The target is the Holliday junction resolvase RuvC from Bacteroidota.

Target sequence: MKILGIRNAPSKIRFCIIDGDKTTFTFSNHDNENKIDMPKSLKTEAETYQWVKSEYKRIFDKYGPFDHMAIKQNENVPTRYSSVKPVMFLDCLATMIAIENNTSFSSHAYNSLGTKSKEVVSFIESKVTKSKTNWDVQMADAIAAAIKNLL

Starting minibinder sequence: MSKKERLEKRIRELEEDMAEIRSMIRDFEREFKKLRKDRRKRGVGDNSGARRFEREVKAQFRFFLNFFEERHKEAMREL

The two are predicted to dock like this:
């Protein structure tokens, strides 16, 4: 199986490619591209969302096809809607691109993954090679969501 | 800032957020209606993934709307 794992944040996207099965799997892009940063030159929401859409399409074109796409949901409790709006929109864009590529998808909270924010990095460190860059909670979130979907 | 002033500010913020979420639900429903029309015109069959996605996104917007509505009720009771 080849699974795309995604964890979206307001201005950054973490992604992983997990190859294998439940018993034997690898974090295939641990030493390669694993993060997309929003350019600061984007002035409007429309420009930002179009750029993000093209970036998801590029990921599917370059690293696909995928058997499944798994998203780790943002679980931060919002004080203001503006703190979650970008993440919801990015999750929606990723899902639309998966649909266009005939790729099944799922979305996950920590509870369904059997972990939590404080534990997810330690949980994942025992299972895969750490990424060369951008090793953090959001990277581990993406990996945890992806491995949950291995058969 | 007094307790009353803090509550009034929070109420305005909640009202702004609720209005924005309601607007986004309307925009989202309009866009999905257009997508369904375009798919029917092309003769493409219904995609169960696309319909599930449509329902889940609407449910997420309504969840946040309800969340902010409950906080608004709480703030109004304390005012």
């Amino acid at each position: 199986m080849k699974i795309l794992g995604i964890r979206n944040a307001p201005s950054k996207i973490r992604f992983c490619i997990i190859d294998g099965d439940k018993t034997t799997f690898t974090f295939s892009n641990h030493d390669n591209e694993n993060k997309i940063d929003m350019p600061k030159s984007l002035k409007t929401e429309a420009e930002t969302y179009q750029w993000v859409k093209s970036e998801y399409k590029r990921i599917f074109d370059k690293y696909g096809p995928f058997d499944h796409m798994a998203i780790k949901q943002n679980e931060n409790v919002p004080t203001r809607y503006s703190s979650v709006k970008p993440v919801m929109f990015l999750d929606c864009l990723a899902t639309m691109i998966a649909i266009e590529n005939n790729t099944s998808f799922s979305s996950h909270a920590y509870n369904s993954l059997g972990t939590k924010s404080k534990e997810v990095v330690s949980f994942i460190e025992s299972k895969v090679t750490k990424s060369k860059t951008n090793w953090d909670v959001q990277m581990a979130d993406a990996i945890a969501a992806a491995i949950k979907n291995l058969l | 800032m007094s307790k009353k002033e803090r509550l009034e500010k929070r109420i305005r913020e909640l009202e702004e957020d609720m209005a924005e979420i309601r607007s986004m639900i309307r925009d989202f429903e309009r866009e999905f209606k257009k997508l369904r029309k375009d798919r029917r015109k092309r003769g493409v069959g219904d995609n169960s993934g696309a319909r599930r996605f449509e329902r889940e996104v609407k449910a997420q917007f309504r969840f946040f709307l309800n969340f902010f509505e409950e906080r608004h009720k709480e703030a109004m009771r304390e005012l």

All structures and effects on binding described here were predicted computationally rather than measured.

## Variant 1: E20P

E20P, in the binder's first helix, scored far below the starting design. The glutamate had rested against target Y81 and K85, forming a salt bridge with the lysine. With proline, the binder could not be placed reliably on the target. Proline lacks the backbone NH needed for helical hydrogen bonding, so a distorted helix was the likely cause.

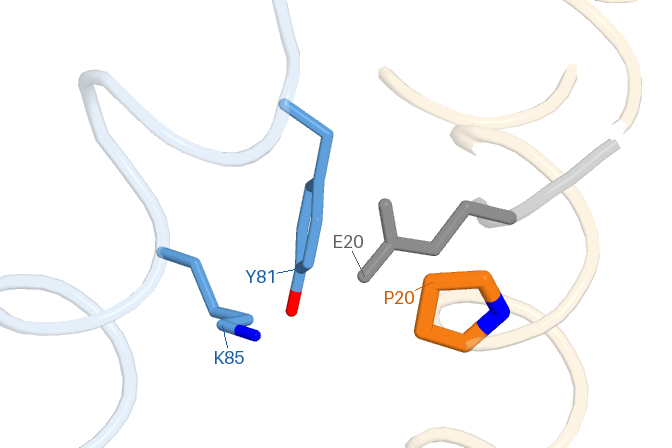
E20P near target Y81 and K85, with the old side chain in gray, the new one in orange and target residues in blue. Dashes in these pictures mark polar contacts in a single prediction; the text goes by what most predictions agree on, which may be fewer bonds.

## Variant 2: Q60Y

Predicted binding was essentially unchanged by Q60Y, in the second helix. Glutamine had only grazed target M88, whereas tyrosine packed against it and hydrogen-bonded to target D91. These added contacts brought no evident benefit, and the starting sequence remained the working design.

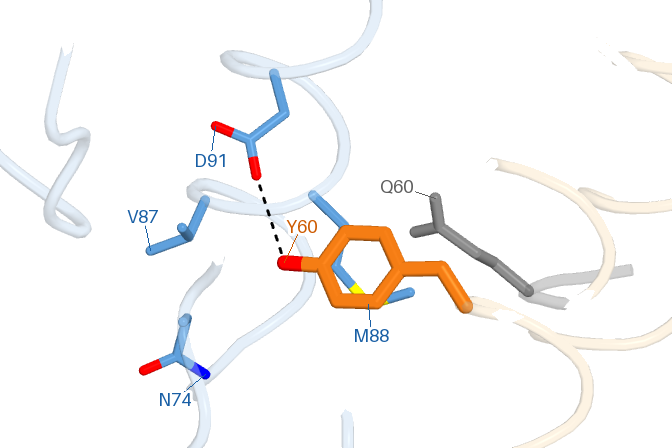
Q60Y with target N74, V87, M88 and D91.

## Variant 3: E16W

The first-helix mutation E16W ranked about level with the working design and was not kept. A salt bridge to target R80 gave way to a glancing contact from tryptophan. The bridge appeared dispensable, perhaps because binder E13 and D17 also paired with that arginine.

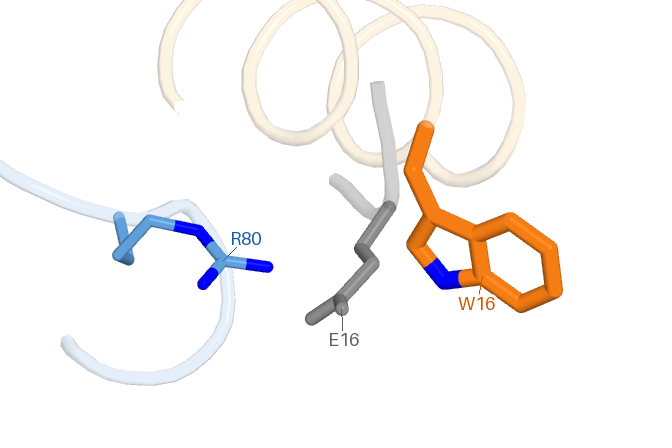
E16W beside target R80.

## Variant 4: M24D

With M24D, in the first helix, predicted affinity increased greatly. Methionine had simply lain against target Y81 and K85. Aspartate formed a hydrogen bond to Y81 and a salt bridge to K85, while contacting target F89. A short carboxylate probably suited the tyrosine hydroxyl and lysine charge better than a nonpolar chain did. Farther along the helix, binder F28 and L35 gained contacts with target C92 and M96, respectively. This variant became the working design.

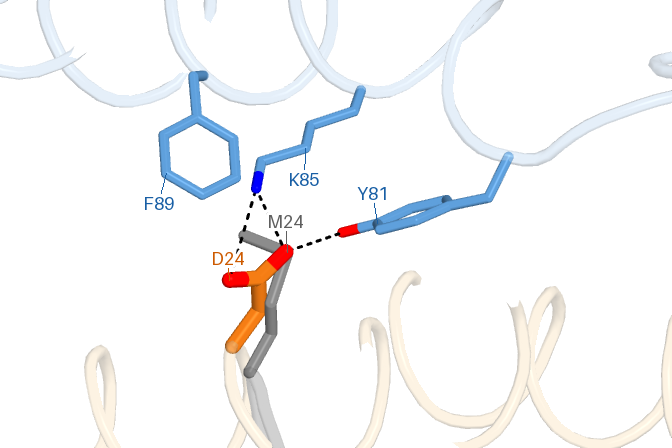
M24D among target Y81, K85 and F89.

## Variant 5: F68K

The modelled interaction became much weaker with F68K. The second-helix phenylalanine had packed against target P78, R80 and Y81, but lysine found no lasting partner. The binder also shifted, and its E13 and E16 lost their salt bridges to R80. The ring probably helped seat the binder on this loop, where a positive charge near R80 may have been an added burden.

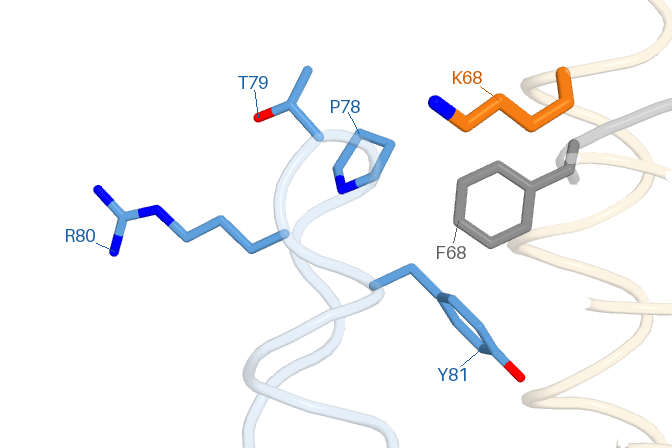
F68K with target P78, T79, R80 and Y81.

## Variant 6: R10E/I21N

The first-helix pair R10E/I21N ranked far lower than the working design. Binder R10 had hydrogen-bonded to the backbone of target T79, whereas glutamate made no persistent contact. Asparagine at position 21 still touched target Y81, but offered the ring a polar amide in place of a hydrocarbon surface. Either change could have been responsible, since neither was tested alone.

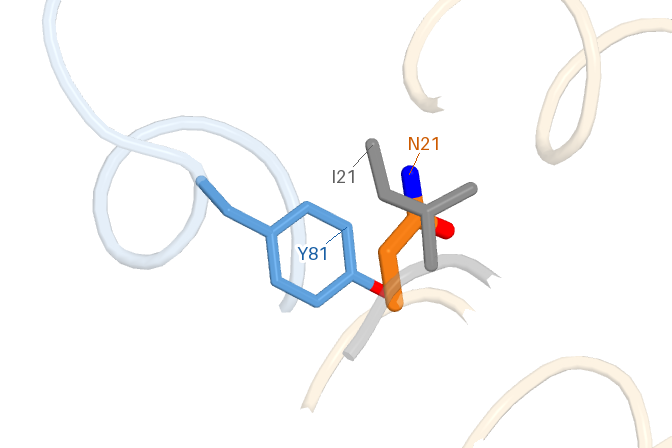
I21N beside target Y81.

## Variant 7: D17G

D17G sharply decreased predicted affinity. From the first helix, aspartate had formed both a salt bridge with target R80 and a hydrogen bond to the backbone of target Y81. Glycine made neither, and the bridges from binder E13 and E16 to R80 disappeared too. D17 thus seemed to organize this acidic cluster, although glycine may also have loosened the helix.

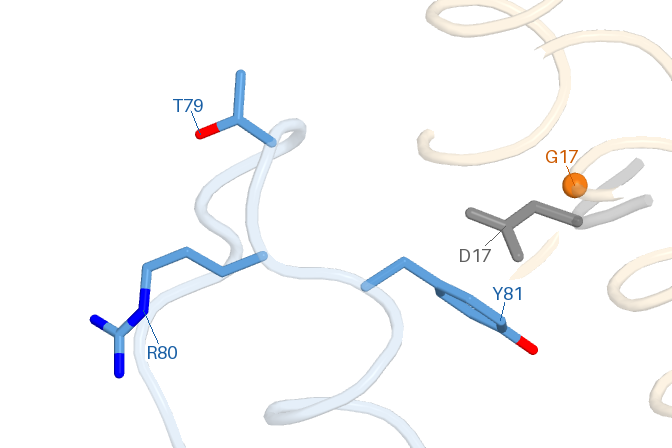
D17G with target T79, R80 and Y81.

## Variant 8: D24E/F64V

Combining mutations in both helices, D24E/F64V scored far below the working design. Glutamate retained aspartate's contacts with target Y81, K85 and F89. At binder position 64, valine kept target M88, lost P78 and V84, and picked up Y81. The longer acid may have fitted less comfortably, or the smaller hydrophobic group may have left a gap in this setting, but the contacts did not settle which mattered.

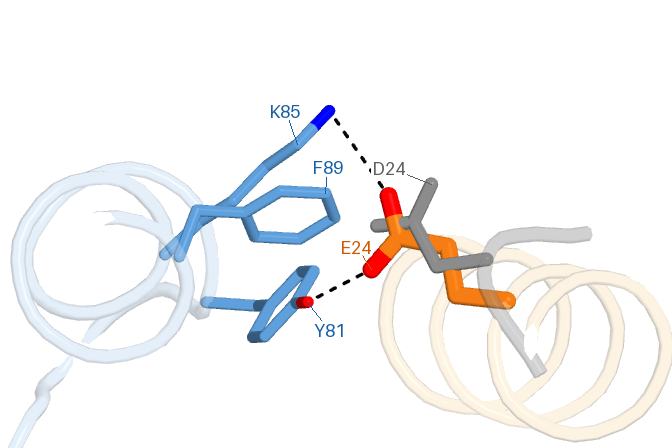
D24E among target Y81, K85 and F89.

## Variant 9: F68L

Predicted binding was weaker with F68L. Leucine did not maintain the ring's contacts with target P78, R80 and Y81, and nearby binder F64 and F67 lost touch with target M88 and V77, respectively. It cost less than lysine had, but hydrophobicity alone seemed insufficient: the position probably needed the reach and flat face of phenylalanine.

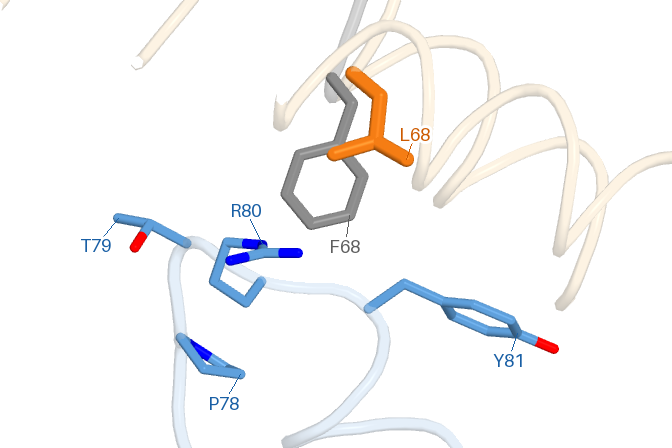
F68L with target P78, T79, R80 and Y81.

## Variant 10: F28I

F28I, in the first helix, ranked higher than the working design. Both side chains packed against target F89 and C92, so the direct partners did not explain the gain. Nearby, binder F32 gained target M96 and I99, and binder L35 also reached I99, although binder F53 lost target C92 and M96. The smaller isoleucine may have let the first helix settle against this hydrophobic surface. F28I was carried forward with M24D.

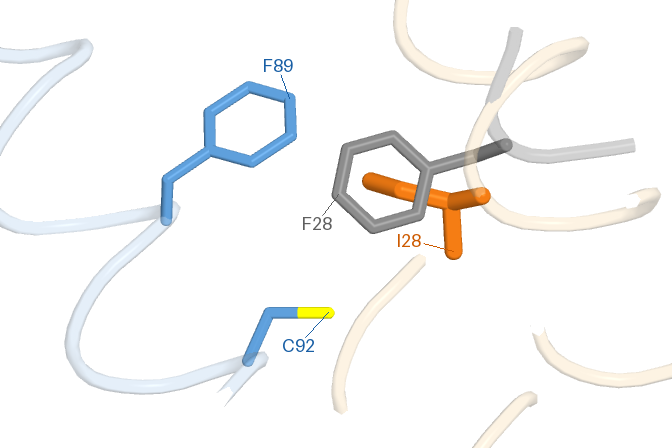
F28I beside target F89 and C92.

## Variant 11: R52K

R52K left the modelled interaction about as strong as before and was not adopted. The second-helix arginine had donated a hydrogen bond to the backbone of target F105, while lysine made no stable contact. That bond evidently contributed little, perhaps because water could take its place.

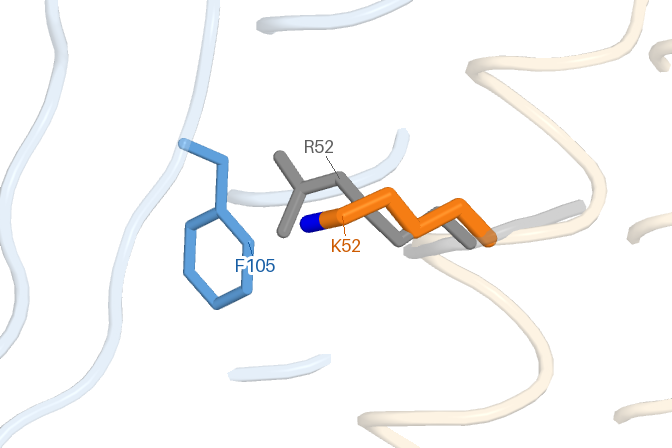
R52K near target F105.

## Variant 12: D24P

Predicted affinity decreased steeply with D24P. Proline touched target F89 but could supply neither the hydrogen bond to Y81 nor the salt bridge to K85. One turn away, binder I28 also lost its packing against the target. The mutation probably combined the loss of polar partners with a disturbance of the first helix.

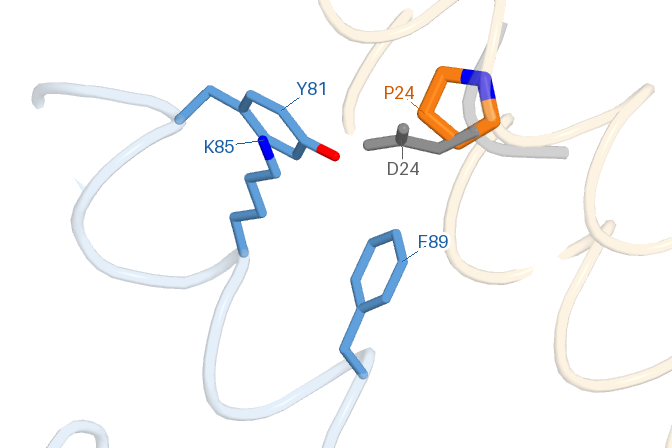
D24P among target Y81, K85 and F89.

## Variant 13: D24Y

At the same position, D24Y ranked far lower than the working design. Tyrosine lay against target K85 and F89 without reproducing either polar interaction, and binder L35 lost target M96 and E100. Because tyrosine fits a helical backbone far more readily than proline, this result suggested that aspartate's charge and compactness mattered in themselves.

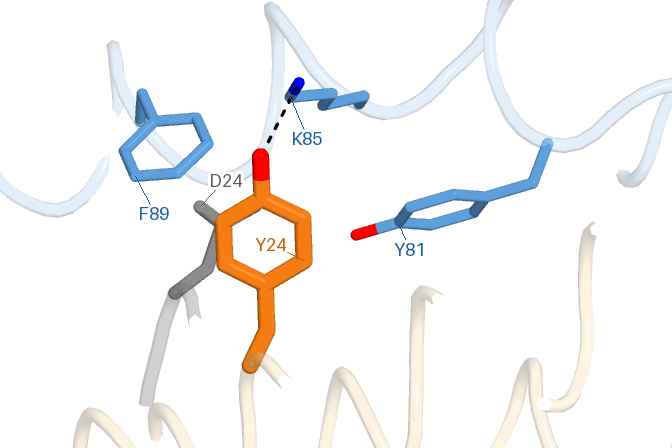
D24Y among target Y81, K85 and F89.

## Variant 14: E20Y/A50T

E20Y/A50T made predicted binding much weaker. Tyrosine at position 20 kept contact with target Y81 but gave up the salt bridge to K85. In the second helix, threonine touched target I99 just as alanine had, while binder I28 and F32 lost hydrophobic contacts. Extra bulk at either site might have displaced the first helix, so the missing bridge could not be assumed to be the cause.

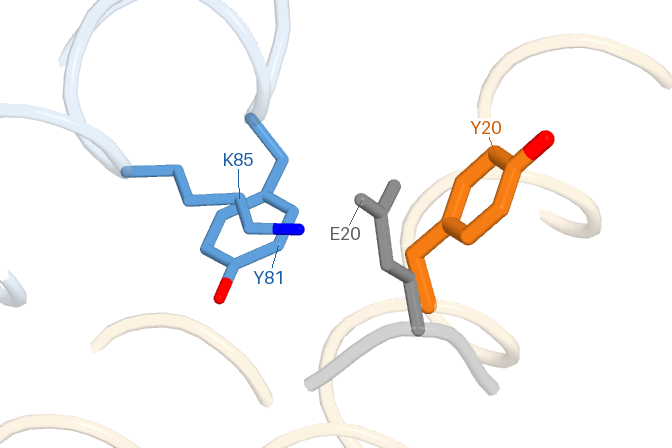
E20Y near target Y81 and K85.

## Variant 15: F61Y

The second-helix mutation F61Y scored about the same as the working design and was set aside. Tyrosine kept the packing against target M88 and added a hydrogen bond to its backbone. However, binder positions 24, 28 and 61 all lost contact with target F89, which may have offset the new bond.

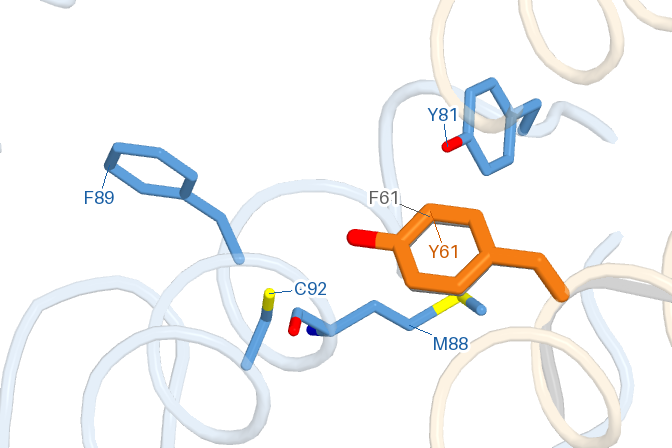
F61Y with target Y81, M88, F89 and C92.

## Variant 16: A50W/F53Y

With A50W/F53Y, both in the second helix, the modelled interaction got weaker. Tryptophan reached target M96 as well as alanine's partner, I99. Tyrosine kept most of phenylalanine's contacts, added target C92 and M96, and hydrogen-bonded to the C92 backbone. These gains did not explain the decline; crowding or the cost of burying a hydroxyl were possible causes.

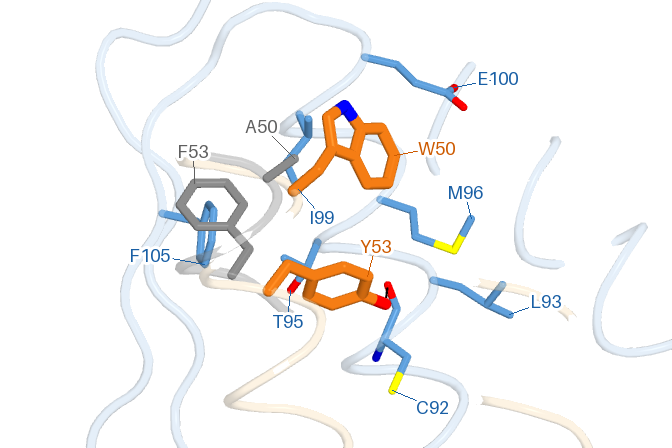
A50W/F53Y with target residues including C92, T95, M96, I99 and F105.

## Variant 17: F64V/F67V

F64V/F67V scored above the working design. On the second helix, V64 kept target M88 and exchanged P78 and V84 for V77, while V67 preserved its predecessor's contact with V77. Binder F68 gained target V77 and T79, and binder R71 formed a hydrogen bond to the V77 backbone. The smaller side chains may have let their neighbours approach the loop.

Both mutations joined the working design, with neither creditable alone. Since valine was acceptable at position 64 here, suspicion for the D24E/F64V result shifted toward glutamate, though the backgrounds differed.

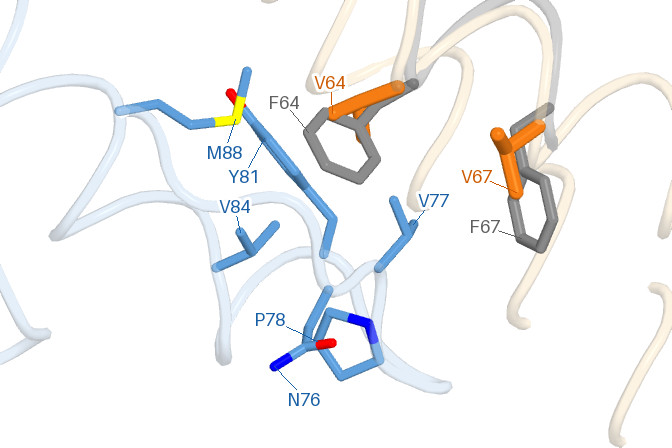
F64V/F67V with target N76, V77, P78, Y81, V84 and M88.

## Variant 18: L35K

A large decrease in predicted affinity followed L35K, in the first helix. Leucine had nestled against target M96, I99 and E100. Lysine held none of these contacts, even with the acidic E100 available, and binder F32 and R39 lost interactions with I99. This patch apparently favored a nonpolar side chain over a potential charge partner.

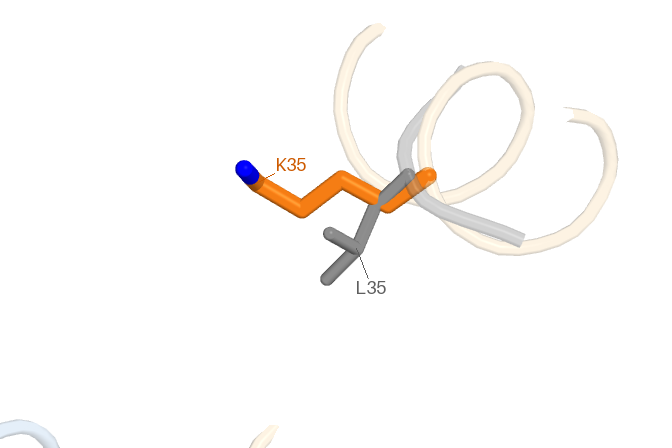
L35K, with the previous binder superimposed on the new pose.

## Variant 19: E20R

The charge reversal E20R ranked roughly level with the working design and was not retained. Arginine still packed against target Y81. The salt bridge to target K85 was lost, but so was a close approach to the like charge of target E45, and these effects may have cancelled. This tolerance supported a backbone explanation for the E20P result.

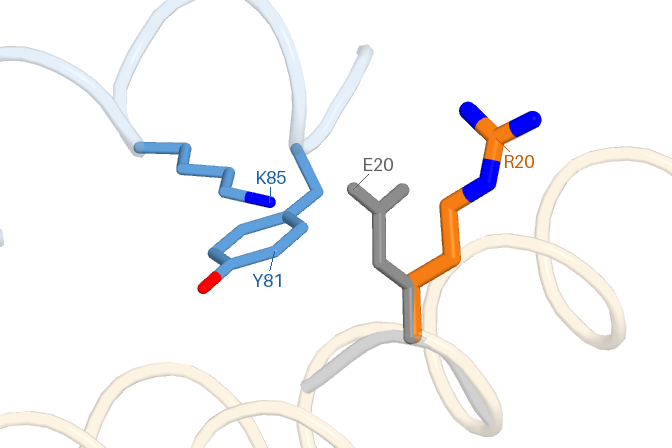
E20R near target Y81 and K85.

## What the target wants from a binder

The best design carried M24D/F28I/F64V/F67V. It ranked far higher than the starting design, and its interface was predicted with confidence.

Final sequence: MSKKERLEKRIRELEEDMAEIRSDIRDIEREFKKLRKDRRKRGVGDNSGARRFEREVKAQFRFVLNVFEERHKEAMREL

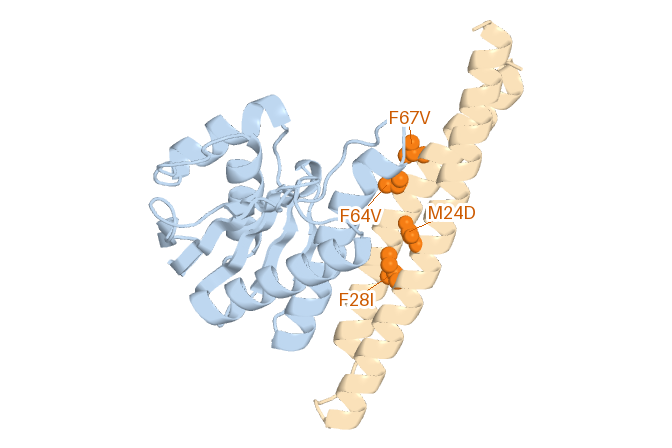
The final complex, with the target in pale blue, the binder in pale orange and side chains that differ from the start as orange spheres.

The predictions favored short acidic side chains at two binder positions: D17, facing target R80 and the Y81 backbone, and D24, facing target Y81 and K85. Along the target's hydrophobic stretch from M88 to I99, they favored nonpolar packing, with isoleucine preferred to phenylalanine at binder position 28 and leucine much preferred to lysine at 35. At the target loop from V77 to R80, they favored an aromatic ring at binder position 68, accompanied by smaller valines at 64 and 67.

Binder positions 16, 52, 60 and 61 tolerated the substitutions tried, and position 20 accepted arginine. The changes to avoid, by these predictions, were proline within the first helix, loss of either key aspartate, lysine at the hydrophobic anchors, removal of the ring at 68, and enlargement of positions 50 and 53 together.